The binder covers a patch of UPF0102 protein UV38_C0001G0144, from unclassified Candidatus Dependentiae, where a helix lies beside an exposed strand edge. Hydrophobic side chains line the middle of this surface, with the N-terminal loop on one side and part of a second helix on the other.

Target sequence: MNQNAFIGHSGEIEVARYLQKQGYAVKAINHRCRGGEIDVIVENESVRAFVEVKTRSQLYFDITEVVTPAKQRKIIVASYHYNAHAGWPEDKSIRFDVAIVHSGPLGMEVSYYPHAFTPNAEWFS

The starting design, a 75-residue minibinder: NDEEELGKFLRKQMEKAAKGDPKAKKRLIKRVKEFAKKNKMSDEEARALLEYELERFDFFVGVRSKQLKEEALWQ

A model of the two together, with the target as the first chain:
């Protein structure tokens, strides 16, 4: 397969396919609402995860370099919009994850960071 | 930047298909075949590329069409 064909695609589709193979149901790709956007939304029996996708040539050591506090806040606000309409999950934890899509020797690879950030309690009071 | 242009075109066809355009899949197939020919890919490489892109197409359209229908009900 031509390795460069992956560069022309949004990493969100690759991450969504990766997560489906991990057993998640993919609920949305590029969900947009007033004030924010969520790249991928997935669920399994215990978790609803809101996933930020980045495409990079190198992996990061510090998640705050990947997703700034301002971006985190926008993602969390968008998650509330989604939950208000789709229904708040009573039987699942809410999780905010980061996925890094990069080119590797075997093609496009996903590095997945669950629990990448959590809401500040002050943001919801 | 042939790969970047291909990716943009394919993603556009995926979105059109999710919104009900019955010809989007055919346009995607045609463009992938043209890309493979332009880049002198072997028959095996061209088939692998097309199969990969069709899997992505079917996956995205399945998720996105359901998502769009559900979101329309939230109005």
């Amino acid at each position: 397969m031509n390795q460069n064909a992956f560069i022309g695609h949004s990493g969100e589709i690759e991450v969504a396919r990766y997560l489906q193979k991990q057993g998640y149901a993919v609920k949305a790709i590029n969900h947009r609402c007033r004030g924010g956007e969520i790249d991928v939304i997935v669920e399994n029996e215990s978790v609803r995860a809101f996933v930020e996708v980045k495409t990079r040539s190198q992996l990061y050591f510090d998640i705050t370099e990947v997703v700034t506090p301002a971006k985190q806040r926008k993602i969390i606000v968008a998650s509330y919009h989604y939950n208000a309409h789709a229904g708040w999950p009573e039987d699942k934890s809410i999780r905010f994850d980061v996925a890094i899509v990069h080119s590797g020797p075997l093609g496009m690879e996903v590095s997945y960071y669950p629990h990448a950030f959590t809401p500040n309690a002050e943001w919801f009071s | 930047n042939d790969e970047e242009e291909l990716g943009k075109f394919l993603r556009k066809q995926m979105e059109k298909a999710a919104k009900g355009d019955p010809k989007a899949k055919k346009r995607l197939i045609k463009r992938v075949k043209e890309f493979a020919k332009k880049n002198k890919m072997s028959d095996e490489e061209a088939r692998a590329l097309l199969e990969y892109e069709l899997e992505r197409f079917d996956f995205f359209v399945g998720v996105r069409s359901k998502q769009l229908k559900e979101e329309a009900l939230w109005q």

The binder's third helix makes most of the contacts. Its F59, F60 and V63 cover the hydrophobic middle, R64 and Q67 hydrogen-bond to the strand's backbone, and W74 reaches the second target helix.

All structures and binding changes here are computed predictions, not experimental observations. Each round mutates the parent sequence, meaning the best binder so far. Residues belong to the binder unless marked as the target's.

## Round 1: E3D/L6F/E70R

E3 rests against target N4, while L6 and E70 have no steady partner. The variant is more likely to bind, by the model, and becomes the parent sequence.

D3 keeps the contact, binder F6 grazes target H9, and R70 hydrogen-bonds to the backbone of target K27. Arginine can donate a bond that glutamate cannot, a plausible benefit, though the three mutations share the credit.

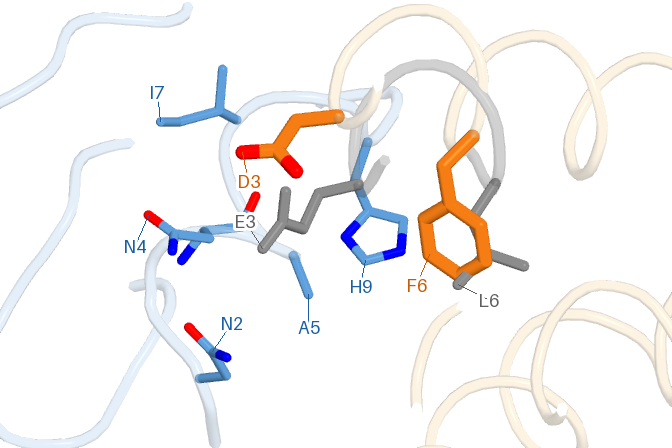
E3D and L6F near target N4, I7 and H9, with old side chains gray, new ones orange and target residues blue. Each close-up shows one of several predicted models, with close polar atoms joined by dashes; the description keeps to bonds found in a majority of the models.

## Round 2: E53Q/R64K

E53 lies against target H9 and hydrogen-bonds to it, and R64 bonds to the backbone of target I29. The pair is expected to help and is carried forward.

K64 preserves the backbone bond, Q53 has no steady contact, and R56 leaves target I13. These contacts do not explain the gain.

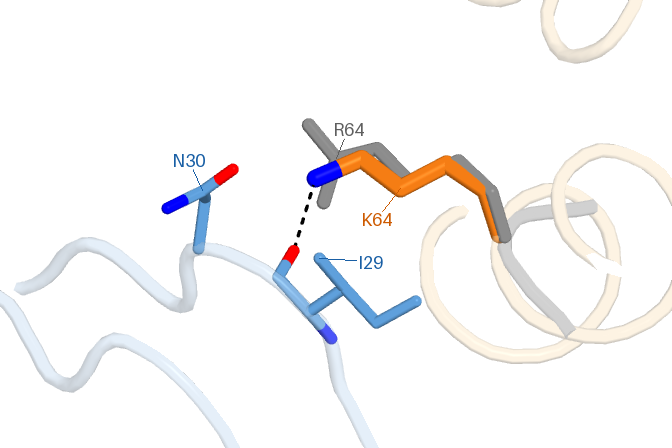
R64K beside target I29 and N30.

## Round 3: D3E/E4A/F59E

D3 sits against target I7, which E4 just brushes, and F59 spans target I13, A16, R17 and Q20. By the model, binding becomes far less likely, so the parent sequence stays.

No reliable pose emerges. The likeliest cause is putting a charge where an aromatic ring covered hydrophobic surface.

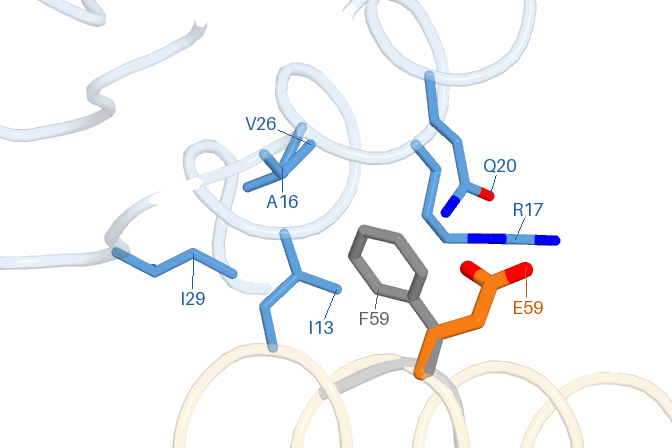
F59E overlaid on the parent pose, near target I13, A16, R17 and Q20.

## Round 4: L49E/F60Q

L49 touches target A5, and F60 bridges target I13 and I29. These mutations are expected to hurt badly and are dropped.

The model cannot place the binder with confidence. Both swaps make a hydrophobic contact polar, and polar groups are costly to bury without partners, so either could be responsible.

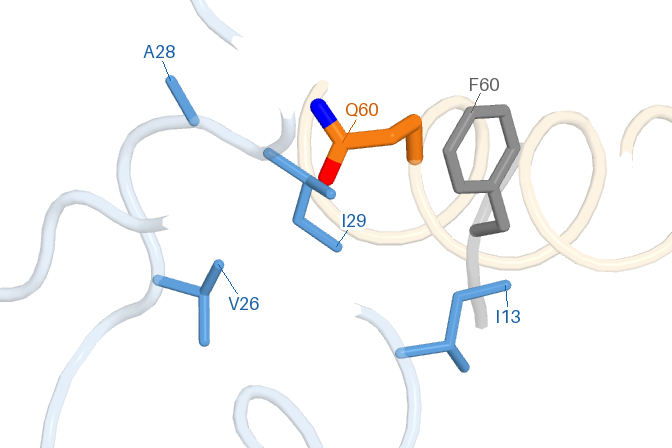
F60Q among target I13, V26, A28 and I29.

## Round 5: Y52H/F59W/W74S

Y52 hydrogen-bonds to target H9 and E14, F59 lies along the target helix, and W74 nestles among target H31, Y82, H85 and A86. The model finds this variant far less likely to bind, and it is set aside.

The pose shifts. H52 only skims target A5, and S74 retains just target H85. W59 keeps the old ring's partners, adds target I29 and bonds to target Q20, while other residues gain contacts with target I7. The losses at 52 and 74 probably outweigh these additions, though the bulkier W59 may also displace the helix.

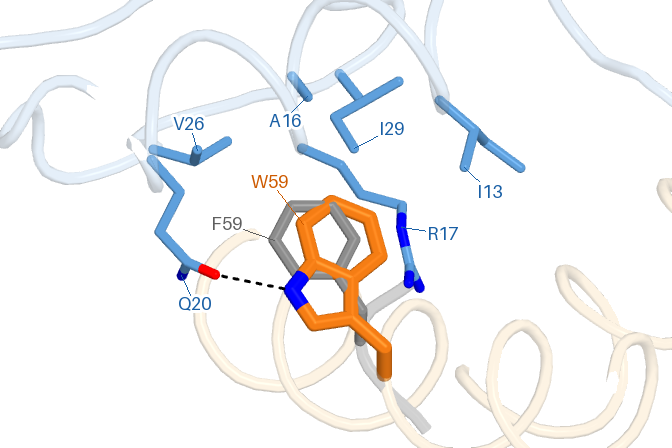
F59W with target I13, A16, R17, Q20 and I29.

## Round 6: L49V/Y52F/V63A

L49 meets target A5, Y52 bonds to target H9 and E14, and V63 covers target V26 and I29. Together the changes are expected to hurt severely, and none is kept.

There is no dependable pose to inspect. Each mutation trims something, so losing tyrosine's hydroxyl, thinning the hydrophobic packing, or both may be to blame.

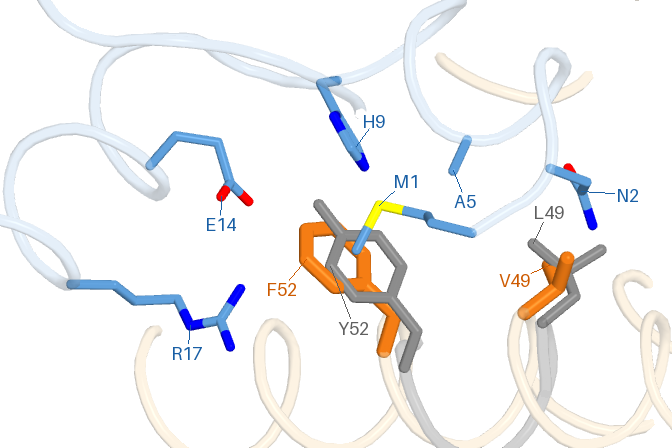
Y52F and L49V overlaid on the parent pose, near target A5, H9 and E14.

## Round 7: D3E/F59E/Q67H

D3 touches target I7, F59 covers the target helix, and Q67 rests on target A28 while bonding to the backbone of target I29. This combination is far less likely to bind, by the model, and is discarded.

The binder's placement is again uncertain. Both variants carrying F59E fare this way, which suggests that the site rejects a carboxylate, although neither tests it alone.

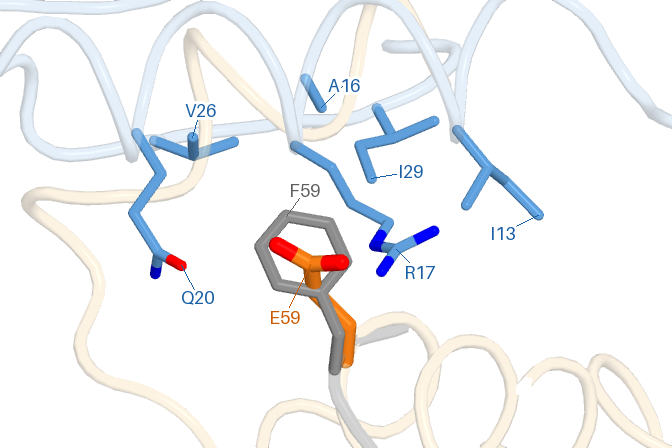
F59E laid onto the parent pose beside target I13, A16, R17 and Q20.

## Round 8: N39F/E55G

N39 has no steady contact, whereas E55 forms a salt bridge with target R17. The model expects the pair to hurt greatly, leaving the parent sequence unchanged.

F39 finds no partner and G55 hardly reaches target R17. The pose shifts, costing R56 its packing on target R17 and E71 its packing on target H31. Glycine removes the salt bridge and tends to loosen helices, and either effect could matter.

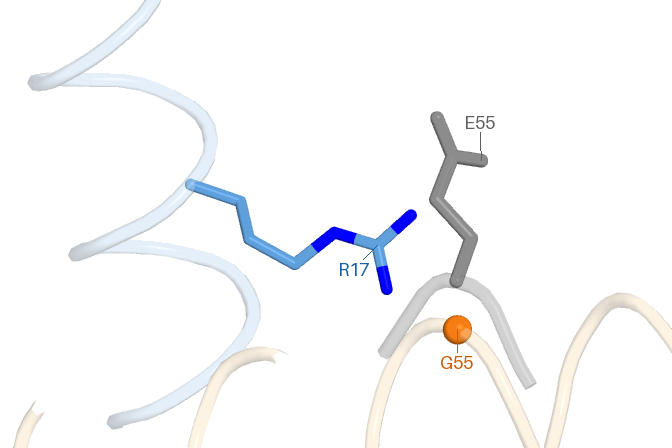
E55G opposite target R17.

## Round 9: F6M/K8M/F35M

In this parent sequence, binder F6 and K8 lack steady contacts, and F35 only brushes target N4. Binding is far less likely, by the model, so the methionines are not kept.

Yet contacts grow: M6 and M35 meet the target's F6, M8 meets target H9, and K64 gains a backbone bond to target N30. The interface does not explain the loss. Perhaps the phenylalanines support the binder's own fold.

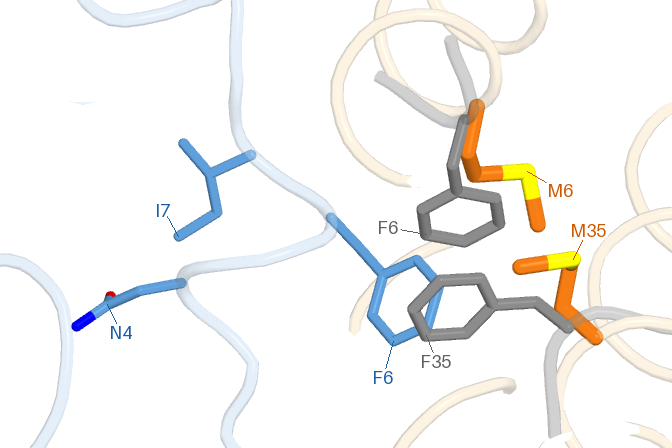
F35M and F6M near the target's N4, F6 and I7.

## Round 10: E4V/W74S

E4 grazes target I7, and W74 sits among target H31, Y82, H85 and A86. The mutations are expected to hurt a great deal and are dropped.

V4 gains a contact with target H9, but S74 scarcely reaches target H85. As in round 5, the probable cost is the broad surface that tryptophan covers and serine cannot.

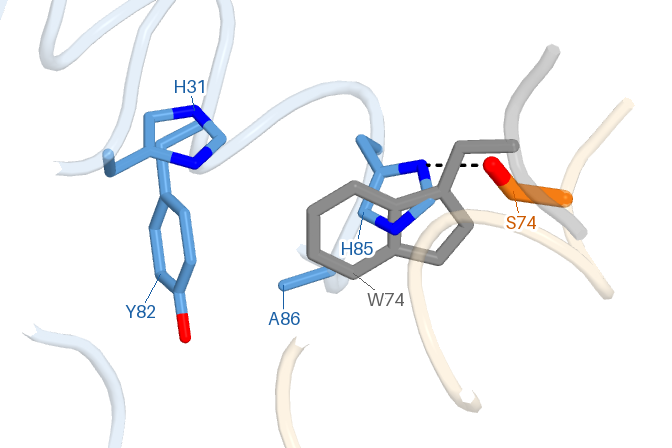
W74S with target H31, Y82, H85 and A86.

## Round 11: G7W/Q67M/R70K

G7 lightly touches target G8, while Q67 and R70 bond to the target backbone at I29 and K27, respectively. By the model, the variant is far less likely to bind, and the parent sequence stands.

No trustworthy pose results. Tryptophan may crowd the target loop, and methionine cannot replace glutamine's hydrogen bond, but these effects cannot be separated.

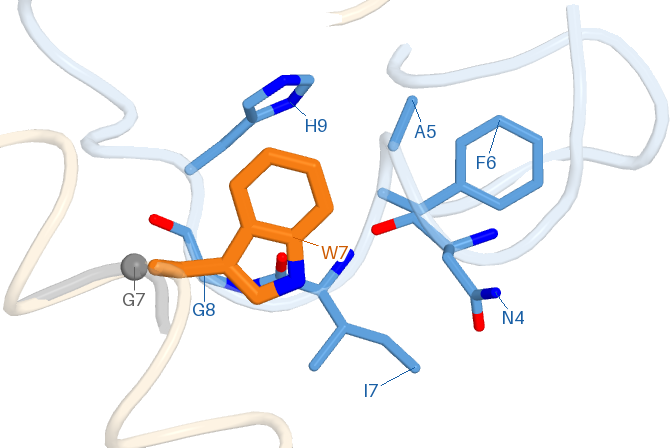
G7W overlaid on the parent pose, beside the target loop from N4 to H9.

## Round 12: D3E/A17G/R56Q

D3 contacts target I7, and A17 has no steady partner. R56 forms a salt bridge with target E14 but also presses against target H9 and the positively charged target R17. These changes are expected to help, giving a new parent sequence.

Q56 lies against target I13 and R17 and hydrogen-bonds to the latter. E3 stays on target I7, now joined by binder F6, F35 and L49, while G17 makes no steady contact. Trading charge repulsion for a hydrogen bond may be worth more than the lost salt bridge.

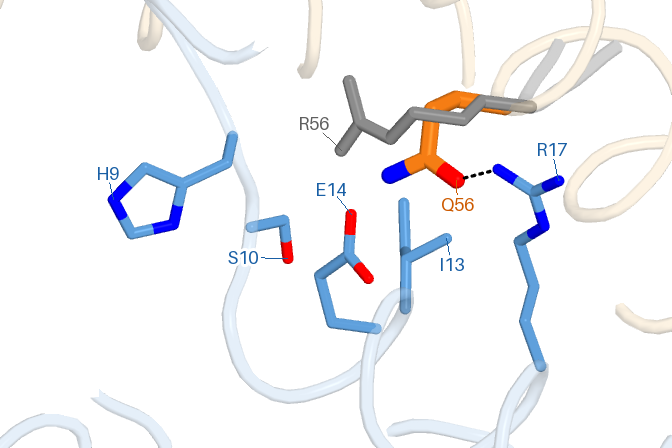
R56Q among target H9, I13, E14 and R17.

## Round 13: V63M/E71K

V63 covers target V26 and I29, and E71 both touches and hydrogen-bonds to target H31. The model rates the variant less likely to bind, so it is set aside.

M63 keeps the same partners. K71 still touches target H31 but bonds to the backbone of target R32 instead. Compact valine may fit better than flexible methionine, or the original histidine bond may be the more useful one.

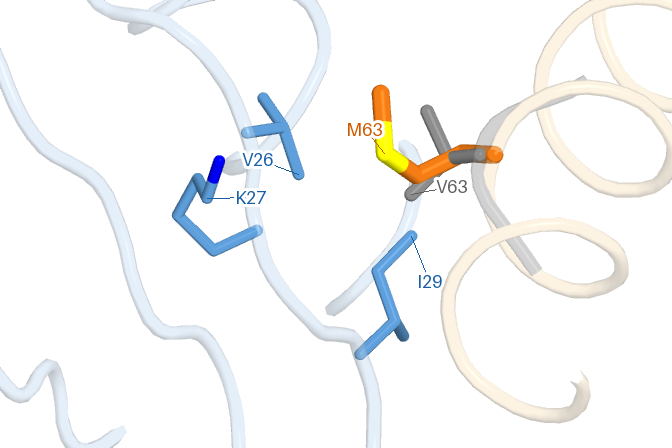
V63M beside target V26, K27 and I29.

## Round 14: E55R/Q56R/K64R

E55 and Q56 both engage target R17, and K64 bonds to the backbone of target I29. The three arginines are expected to hurt and are not carried forward.

R56 regains the salt bridge to target E14, and R64 adds a backbone bond to target N30. However, R55 puts a like charge beside target R17, and several contacts with the target's N-terminal loop disappear. Turning attraction into repulsion is a likely contributor.

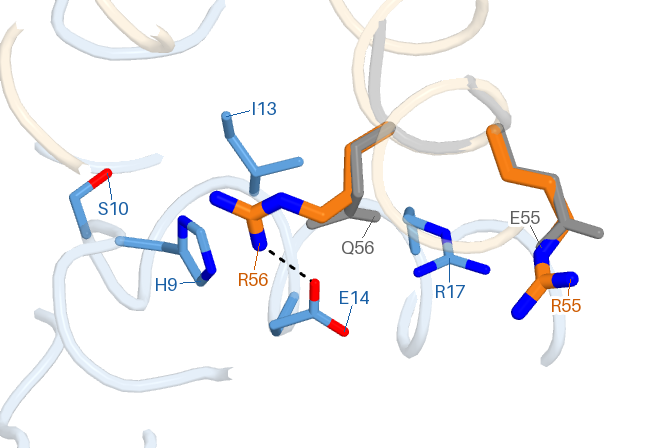
Q56R and E55R near target H9, I13, E14 and R17.

## Round 15: E45S/E55A/F60L

E45 skims target N4, E55 pairs with target R17, and F60 rests on target I13 and I29. The result is far less likely to bind, by the model, and is discarded.

S45 has no steady contact, and L60 keeps both partners with a smaller side chain. A55 loses the salt bridge, Q56 loses its bond to target R17, and L49 leaves the target loop. Since alanine suits helices, this hints that position 55 matters for its charge, though F60L may also contribute.

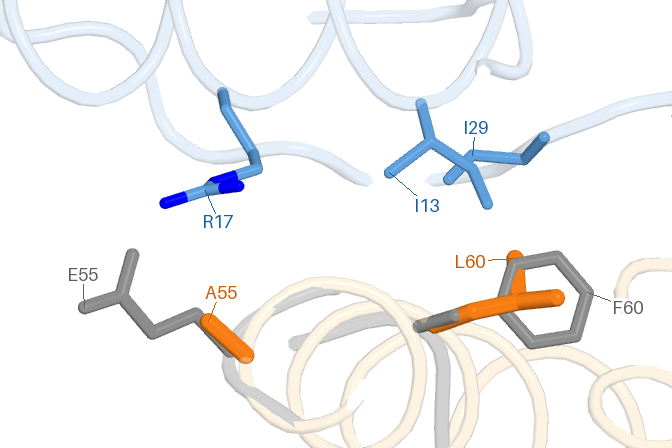
F60L and E55A with target I13, R17 and I29.

## Round 16: F6L/G17A/R70E

Binder F6 now lies against target I7 and G8, G17 has no steady contact, and R70 bonds to the backbone of target K27. Restoring the starting residues is expected to hurt, so the parent sequence stays.

None of the three holds a steady contact, and E3 and F35 lose target I7. This fits the idea that F6 or R70, or both, contributed in round 1.

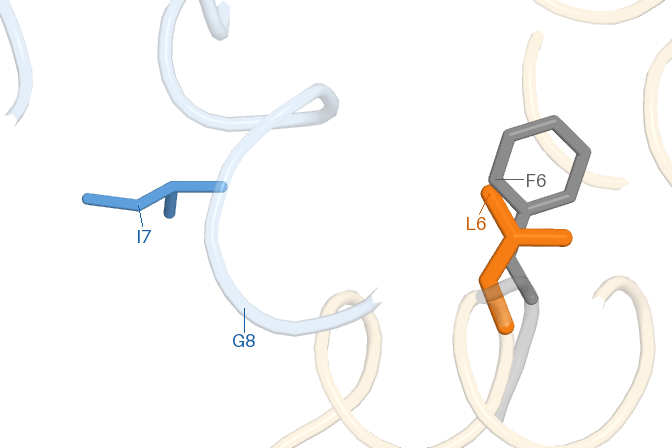
F6L next to target I7 and G8.

## Round 17: G7V/K64M

G7 just reaches target G8, and K64 donates a hydrogen bond to the backbone of target I29. By the model, the pair makes binding far less likely, and neither is kept.

V7 settles against target G8, but other loop contacts are lost, and M64 has no steady partner. Position 64 seems to need a donor such as lysine or arginine, and valine may also disturb the fit against the loop.

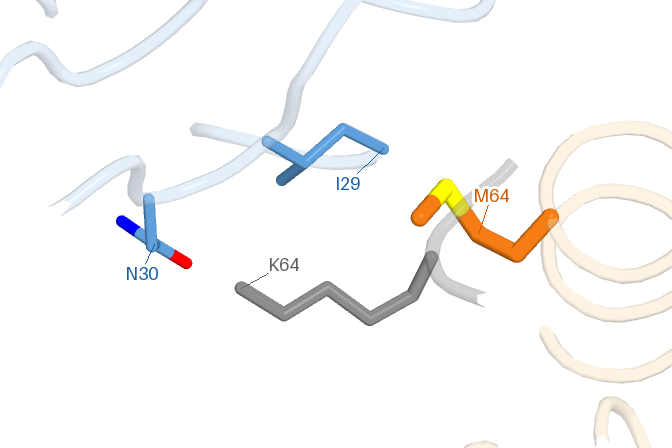
K64M beside target I29 and N30.

## Round 18: R11L/R70N

R11 hydrogen-bonds to target S10 and N30, and R70 to the backbone of target K27. The model expects these mutations to hurt, and they are dropped.

L11 merely grazes target I13, N70 holds no steady contact, and L49 and Q56 lose some packing. Leucine's side chain cannot donate hydrogen bonds, and asparagine is probably too short to reach the strand.

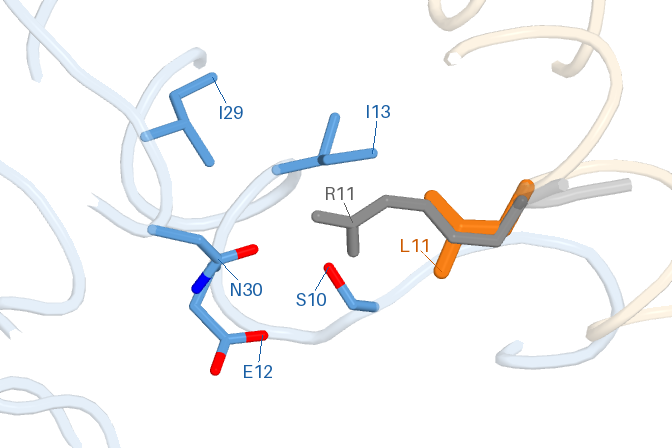
R11L near target S10, I13 and N30.

## What this target wants

The best design comes from round 12 and carries L6F/A17G/E53Q/R56Q/R64K/E70R. By the model, it is far more likely to bind than the starting design.

Final sequence: NDEEEFGKFLRKQMEKGAKGDPKAKKRLIKRVKEFAKKNKMSDEEARALLEYQLEQFDFFVGVKSKQLKREALWQ

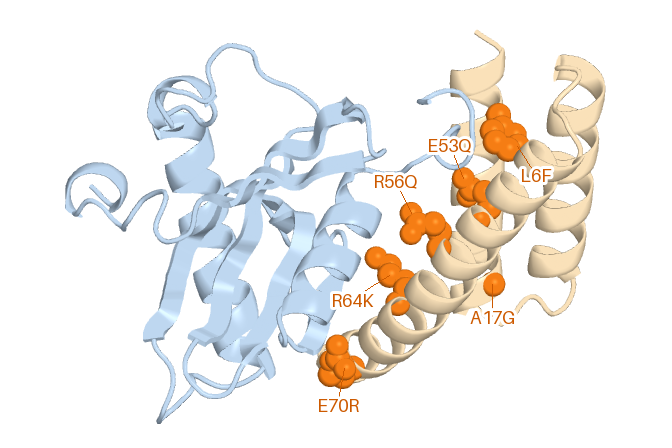
The final complex, with the target pale blue, the binder pale orange and side chains that differ from the start as orange spheres.

Every round changes several residues, so individual preferences remain inferences. The predictions favor a hydrophobic center, with phenylalanines at 59 and 60 and a compact valine at 63 over target I13, A16, V26 and I29. They also favor a large aromatic at 74 against target H31, Y82, H85 and A86.

Around that center, they favor matched polar groups: acidic E55 and neutral Q56 facing target R17, Y52 bonding to target E14, and E71 bonding to target H31. Long hydrogen-bond donors at 64, 67 and 70 suit the strand's exposed backbone, and R11 links target S10 and N30. Binder F6, F35 and L49 gather around target I7, with glycine at binder position 7 leaving room for the loop.

The predictions disfavor polar or charged residues in the hydrophobic center, a small residue at 74, positive charge beside target R17 and the loss of donors along the strand. Extra contacts alone are no assurance, since several variants gain them and are still predicted to be less likely to bind.